Designing a nanobody against methylated-DNA--[protein]-cysteine S-methyltransferase

The target, methylated-DNA--[protein]-cysteine S-methyltransferase, has this sequence: MTEFQQLCYKTLKEKVPAGKVITYGGLAKLINHPNAYRAVGSAMNKNPFAPEVPCHRVVKSNGDLGKFAYDISLKVKRLEEESVLVENGKVVDFKKICI

The starting nanobody, numbered sequentially along its chain, is: QVQLVETGGGLVQAGGSLRLSCAASGNTSSIEAMGWYRQAPGKQRELVAAILGDTTTLYADSVQGRFTISRDNAKNAVYLQMNSLTPEDTAVYFCNAVESDGGDKGDYEFYWGQGTQVTVSS

Modelled complex:
Amino acid sequence: MTEFQQLCYKTLKEKVPAGKVITYGGLAKLINHPNAYRAVGSAMNKNPFAPEVPCHRVVKSNGDLGKFAYDISLKVKRLEEESVLVENGKVVDFKKICI
Amino acid sequence: QVQLVETGGGLVQAGGSLRLSCAASGNTSSIEAMGWYRQAPGKQRELVAAILGDTTTLYADSVQGRFTISRDNAKNAVYLQMNSLTPEDTAVYFCNAVESDGGDKGDYEFYWGQGTQVTVSS
């Protein structure tokens, strides 16, 4: 597990609470690697600590749930359990709840 | 293969402390993370704490500030210091090790200890 992966998981766990979402680019910016959004995507796909490390809260910049979700129905379920509504593969009120 | 042996469980009064220990043996060179999960009766096994690599720690929200995970690399051991225990912490606690299989898909092997009972009386 790379130092980059460790930083992604720690930062996501600590900074993105239930009821909020962040973009792949937003998380990259938080960890001071603002151009590393593809590497953030890889780290989310490799996350062995779901759901405690909440990769389900990481979405695309337009509010879409993203192309790398392993099980889109599980991602939707976890978001809705946290009162984050999803319609047509997009987070509802994205601008309001995006960090 | 990796073998995990937990020690330190038992019965304690609410407000008390326990320290769990887990020793890893066998082929430990590919272990990327170690940690503790717990399972209360009728509940799913849940992550309590993990240490990633050498120094990065994660905690469940319910234990943050009360529990501390630490690692002794020389002994291939991980510890869980549990303070301010409540009856809600009653569970079987399992040591866990995460090993990379070397694949690009992020496939991991999970190794589990047999578990140690922690019982917190009111």

Every structure and binding effect here is a computer prediction, plausible perhaps, but not measured.

The starting design is our first reference. In its CDR2 loop, Gly53 grazes the target's Gln6, and the backbone of Tyr59 hydrogen-bonds to the target's Lys13. What is the predicted effect of G53N with Y59F on binding? Strongly negative. The variant has no reliable placement on the target. Phenylalanine can make the same backbone bond, so suspicion leans toward the loss of glycine's flexibility, though the mutations are not tested separately.

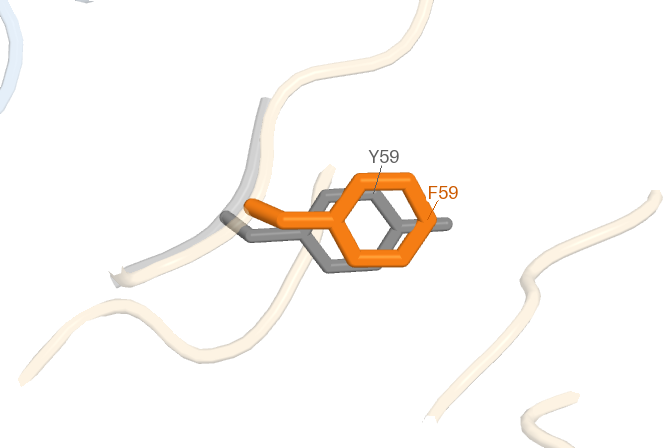
Y59F is shown with no target residue near enough to draw; close-ups use gray for the old side chain, orange for the new and blue for the target. Dashes in these pictures mark polar contacts in a single prediction; some don't hold up in repeat predictions, and the text doesn't count them.

The binder's Leu58, also in CDR2, rests against target Lys10 and Phe49, while its Gly106 in CDR3 brushes target Lys46. Could L58P and G106L tighten the predicted hold? No, it is far looser, and no trustworthy complex emerges. Proline restricts the backbone and lacks an amide hydrogen, so it may distort this stretch of CDR2.

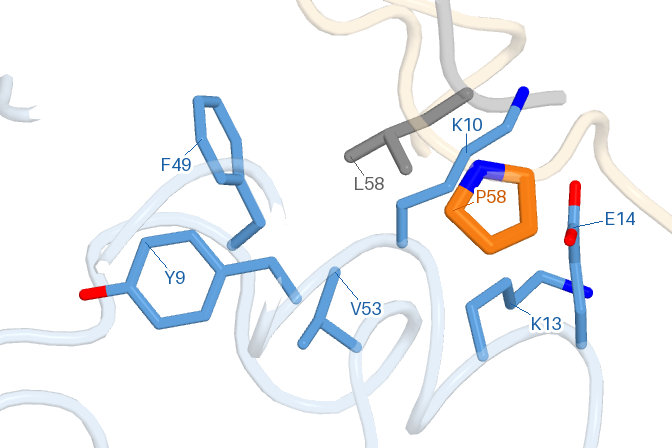
L58P is shown with target Tyr9, Lys10, Phe49 and Val53.

Say we engineer L58Y and Y108L into the binder, replacing that same leucine and a CDR3 tyrosine that lies against target Lys46 and Pro48. Gain, loss, or no real change in predicted binding? A large loss, with the binding position left uncertain. Tyrosine may be too bulky at 58, and leucine at 108 lacks a flat ring to lay against proline.

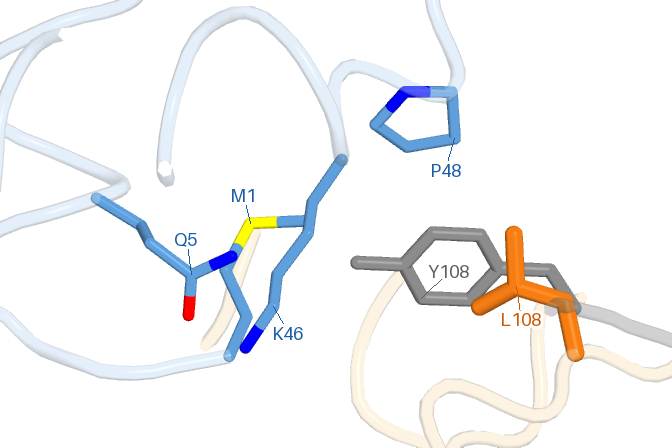
Y108L is shown with target Met1, Gln5, Lys46 and Pro48.

The binder's Ala33 in CDR1 and Val98 in CDR3 both just reach target Phe49. How do A33L and V98E affect modelled binding? Very negatively. No dependable pose is found. Leucine could crowd the site, while glutamate brings a charge beside a hydrophobic ring, where shedding water would be costly.

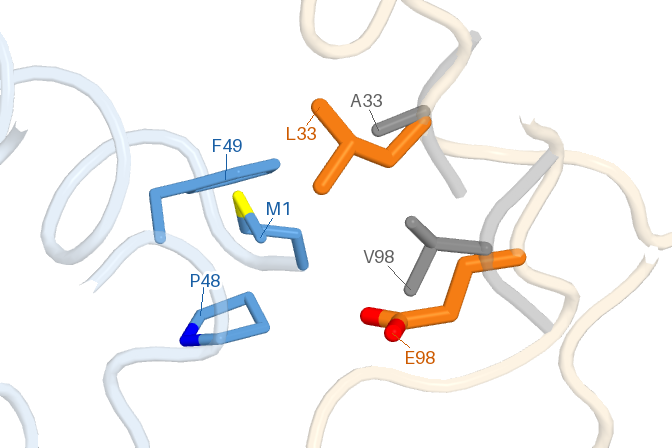
V98E and A33L are shown with target Met1, Pro48 and Phe49.

In CDR2, the binder's Leu52 nestles among target Met1, Gln6, Tyr9 and Phe49. Could L52F strengthen the predicted grip, together with G53F and G106N at the glycines bordering target Gln6 and Lys46? No, it is much weaker. The variant finds no clear seat, perhaps because neighbouring phenylalanines overfill the space.

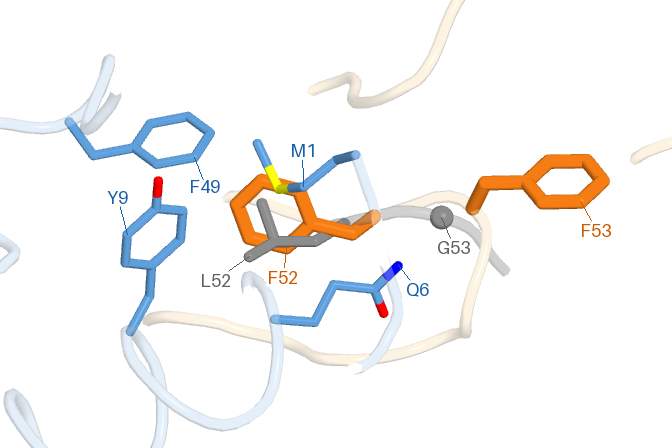
L52F and G53F are shown with target Met1, Gln6, Tyr9 and Phe49.

Suppose the binder instead receives L52Q, G53S and Y108M, changing that nestled leucine, the glycine beside it and the tyrosine on target Lys46 and Pro48. Should we expect a gain, a loss, or little change? A heavy loss, without a credible complex. Putting a polar amide in a largely hydrophobic site and removing an aromatic ring are both plausible causes.

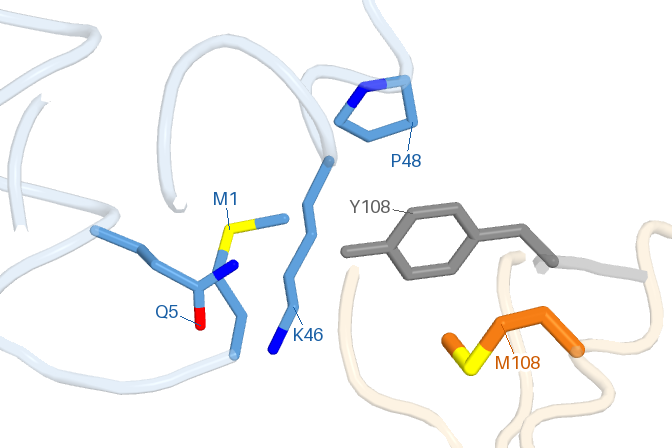
Y108M is shown with target Met1, Gln5, Lys46 and Pro48.

In the binder's CDR3, Val98 skims target Phe49, Asp104 skims target Lys46, and Phe110 leans on target Pro48. What is the computed effect of V98S, D104Q and F110S? Strongly negative. The docking is too uncertain to read contacts from, but the serines may leave too little nonpolar surface facing Pro48 and Phe49.

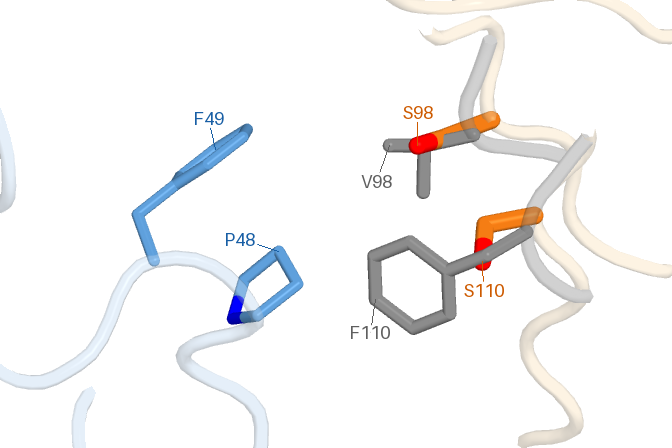
F110S and V98S are shown with target Pro48 and Phe49.

The binder's Glu32 in CDR1 touches target Met1 and hydrogen-bonds to its backbone, while Asp107 in CDR3 has no lasting target contact. Could E32Q and D107R give a tighter predicted hold? Yes, far tighter, and this variant becomes the reference. Gln32 keeps the same interactions and Arg107 makes no consistent contact, so the contacts do not explain the gain. The change in charge may matter, at either position or both.

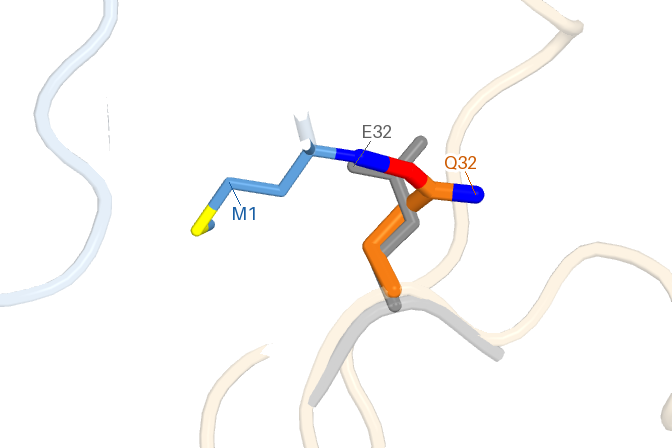
E32Q is shown with target Met1.

Say we introduce L52H and T56S. The binder's Leu52 sits against target Met1, Gln6 and Phe49, and its Thr56 in CDR2 hydrogen-bonds to target Gln6 while touching Lys10. Gain, loss, or no real change in the prediction? A large loss, with no convincing pose. Histidine is more polar than leucine and serine lacks threonine's methyl group, so both may weaken nonpolar packing.

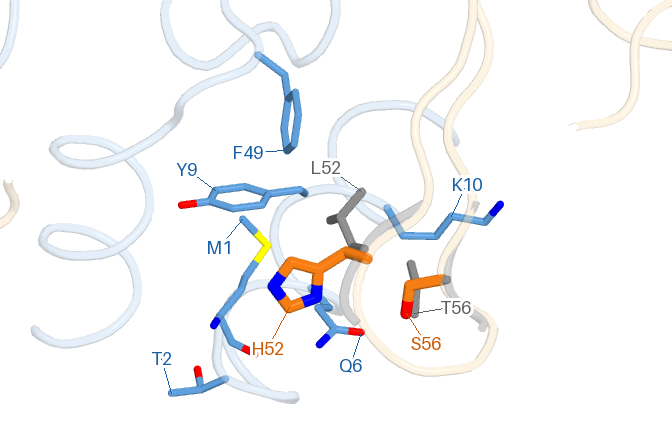
L52H and T56S are shown with target Met1, Gln6, Tyr9, Lys10 and Phe49.

The binder's Leu58 still meets target Lys10 and Phe49, and its Phe110 meets target Pro48. What do L58I and F110P do to predicted binding? The effect is positive, and both pass into the reference. Ile58 now lies against target Tyr9 and Val53, Pro110 has no persistent contact, and the binder's Tyr108 also reaches target Met1. Isoleucine's branching may suit this hydrophobic patch, though the credit cannot be divided. A ring at 110 is evidently dispensable here.

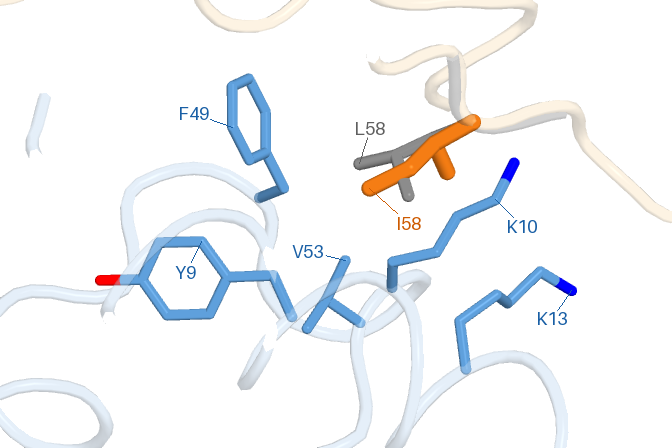
L58I is shown with target Tyr9, Lys10, Phe49 and Val53.

The binder's Tyr108 now spans target Met1, Lys46 and Pro48 and hydrogen-bonds to Gln5, while its Asp104 only brushes Lys46. Could D104N and Y108L firm up the modelled hold? No, it loosens. Leu108 keeps only Pro48, and Asn104 has no regular contact. Leucine probably cannot cover the surface that the ring did.

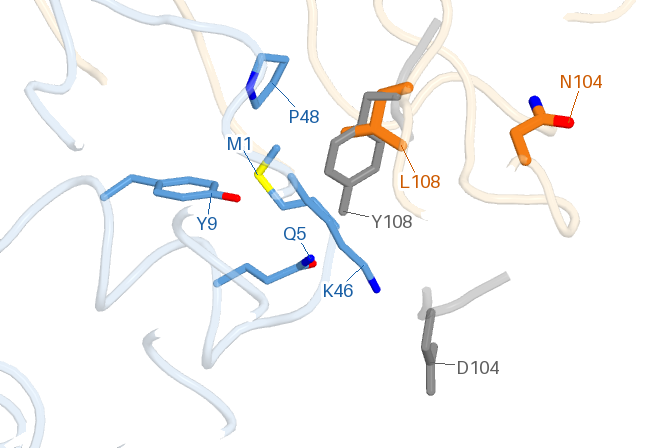
Y108L and D104N are shown with target Met1, Gln5, Lys46 and Pro48.

Imagine making Q32E, L52I and R107D in the binder, where Gln32 bonds to target Met1, Leu52 fills its site by target Tyr9 and Phe49, and Arg107 grazes target Asn45. Is a gain, a loss, or little change expected? A large loss, leaving no reliable placement. Restoring both acidic residues undoes an earlier improvement, so the isoleucine cannot be judged alone.

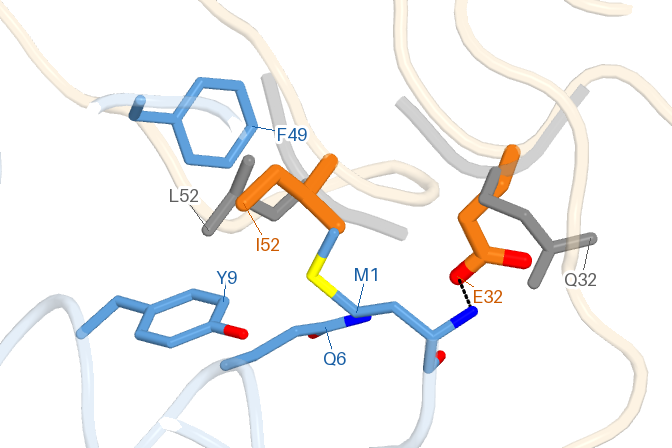
L52I and Q32E are shown with target Met1, Gln6, Tyr9 and Phe49.

The binder's Thr56 and Tyr108 hydrogen-bond to target Gln6 and Gln5 respectively, and its Glu99 in CDR3 makes no sustained contact. What is the predicted effect of T56V, E99V and Y108F? Positive, and the reference takes all three. Both hydrogen bonds disappear, but Val56 still touches target Lys10, and Phe108 covers target Met1, Gln5, Lys46 and Pro48. Val99 has no stable contact, while the binder's Val98 settles onto target Phe49. Nonpolar packing may matter more here than these bonds, though removing the glutamate could also help.

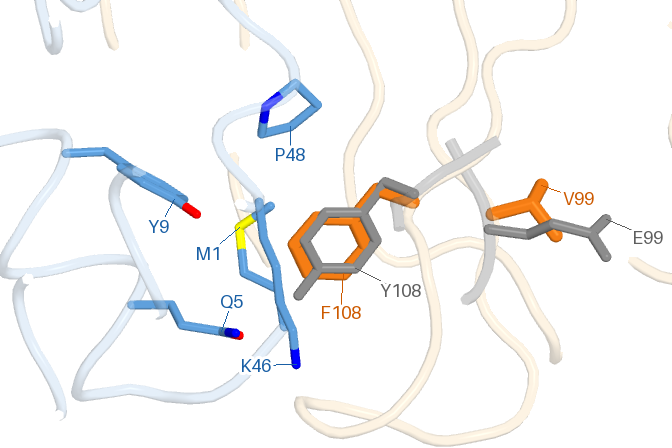
Y108F and E99V are shown with target Met1, Gln5, Lys46 and Pro48.

In this reference, the binder's Leu52 keeps its usual site, Val98 rests on target Pro48 and Phe49, and the backbone hydrogen bond of Asp104 goes to target Lys46. Could L52F, V98I and D104K tighten the computed hold? No, it is looser. Ile98 preserves its contacts, but Phe52 misses Tyr9 and Lys104 no longer engages Lys46. The binder's Ile58 trades target Tyr9 and Val53 for Lys13, to which the backbone of binder Tyr59 now bonds. The larger ring may displace CDR2, and the two lysines may repel.

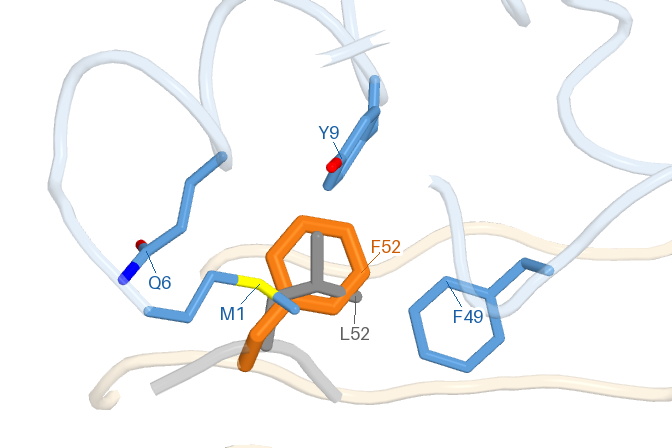
L52F is shown with target Met1, Gln6, Tyr9 and Phe49.

Say we make A50T and D104E, changing a CDR2 alanine that touches target Phe49 and the aspartate bonded to target Lys46. Gain, loss, or no real change in predicted binding? No real change, so the reference stays. Thr50 still touches Phe49, while Glu104 only skims Lys46. The hydrogen bond may therefore contribute little, at least when the negative charge remains.

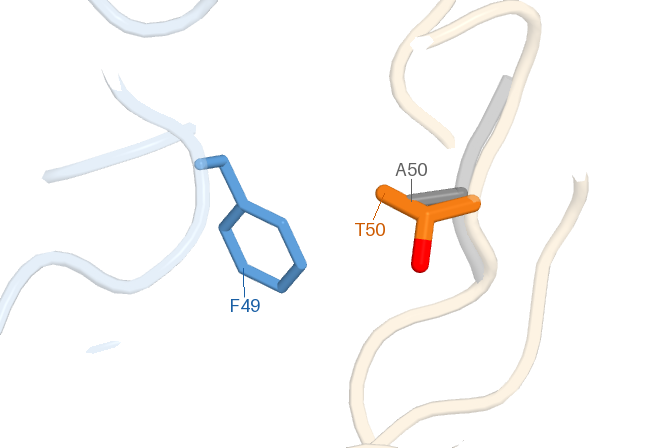
A50T is shown with target Phe49.

The binder's Ala50 and Leu52 both contact target Phe49, with the leucine also meeting Met1, Gln6 and Tyr9. How do A50V and L52F affect modelled binding? Negatively. The new residues keep these partners, while binder Ile58 adds target Lys13 and binder Asp61 gains a backbone hydrogen bond with target Glu52. The contacts do not account for the decline. Since the similarly sized threonine was tolerated at 50, a poorer fit of Phe52 is the likelier cause.

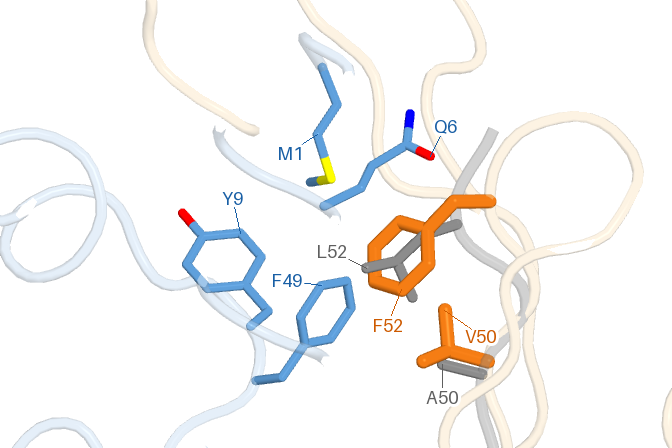
L52F and A50V are shown with target Met1, Gln6, Tyr9 and Phe49.

The best design overall carries E32Q, T56V, L58I, E99V, D107R, Y108F and F110P. It is predicted to bind far better than the start, with a confidently modelled interface. Its sequence is: QVQLVETGGGLVQAGGSLRLSCAASGNTSSIQAMGWYRQAPGKQRELVAAILGDTVTIYADSVQGRFTISRDNAKNAVYLQMNSLTPEDTAVYFCNAVVSDGGDKGRFEPYWGQGTQVTVSS

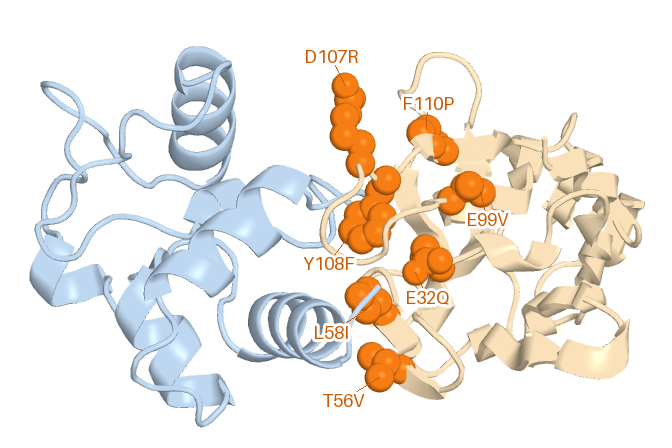
The final complex shows the target in pale blue and the binder in pale orange, with side chains that differ from the start as orange spheres.

For this target, the predictions favor nonpolar side chains of well-matched size around its Phe49, Pro48, Tyr9 and Met1. The binder's Leu47, Ala50, Leu52 and Val98 gather around Phe49, Val56 meets Lys10, and Ile58 meets Tyr9, Lys10 and Val53. Binder position 108 does best with an aromatic ring across Met1, Gln5, Lys46 and Pro48, and needs no hydroxyl. Polar links complete the interface: binder Gln32 bonds to the backbone of target Met1, Thr57 and Asp104 make backbone hydrogen bonds with target Lys10 and Lys46, and framework Asp61 forms a salt bridge with target Lys13, despite lying near the like-charged Glu52.

The predictions also favor Gln32 with Arg107 over the original acidic pair. They argue against replacing binder Leu52 or Gly53, removing the ring at 108, putting proline or tyrosine at 58, making 98 polar, or dropping the negative charge at 104. Because every step combines mutations, these preferences for individual positions remain inferences.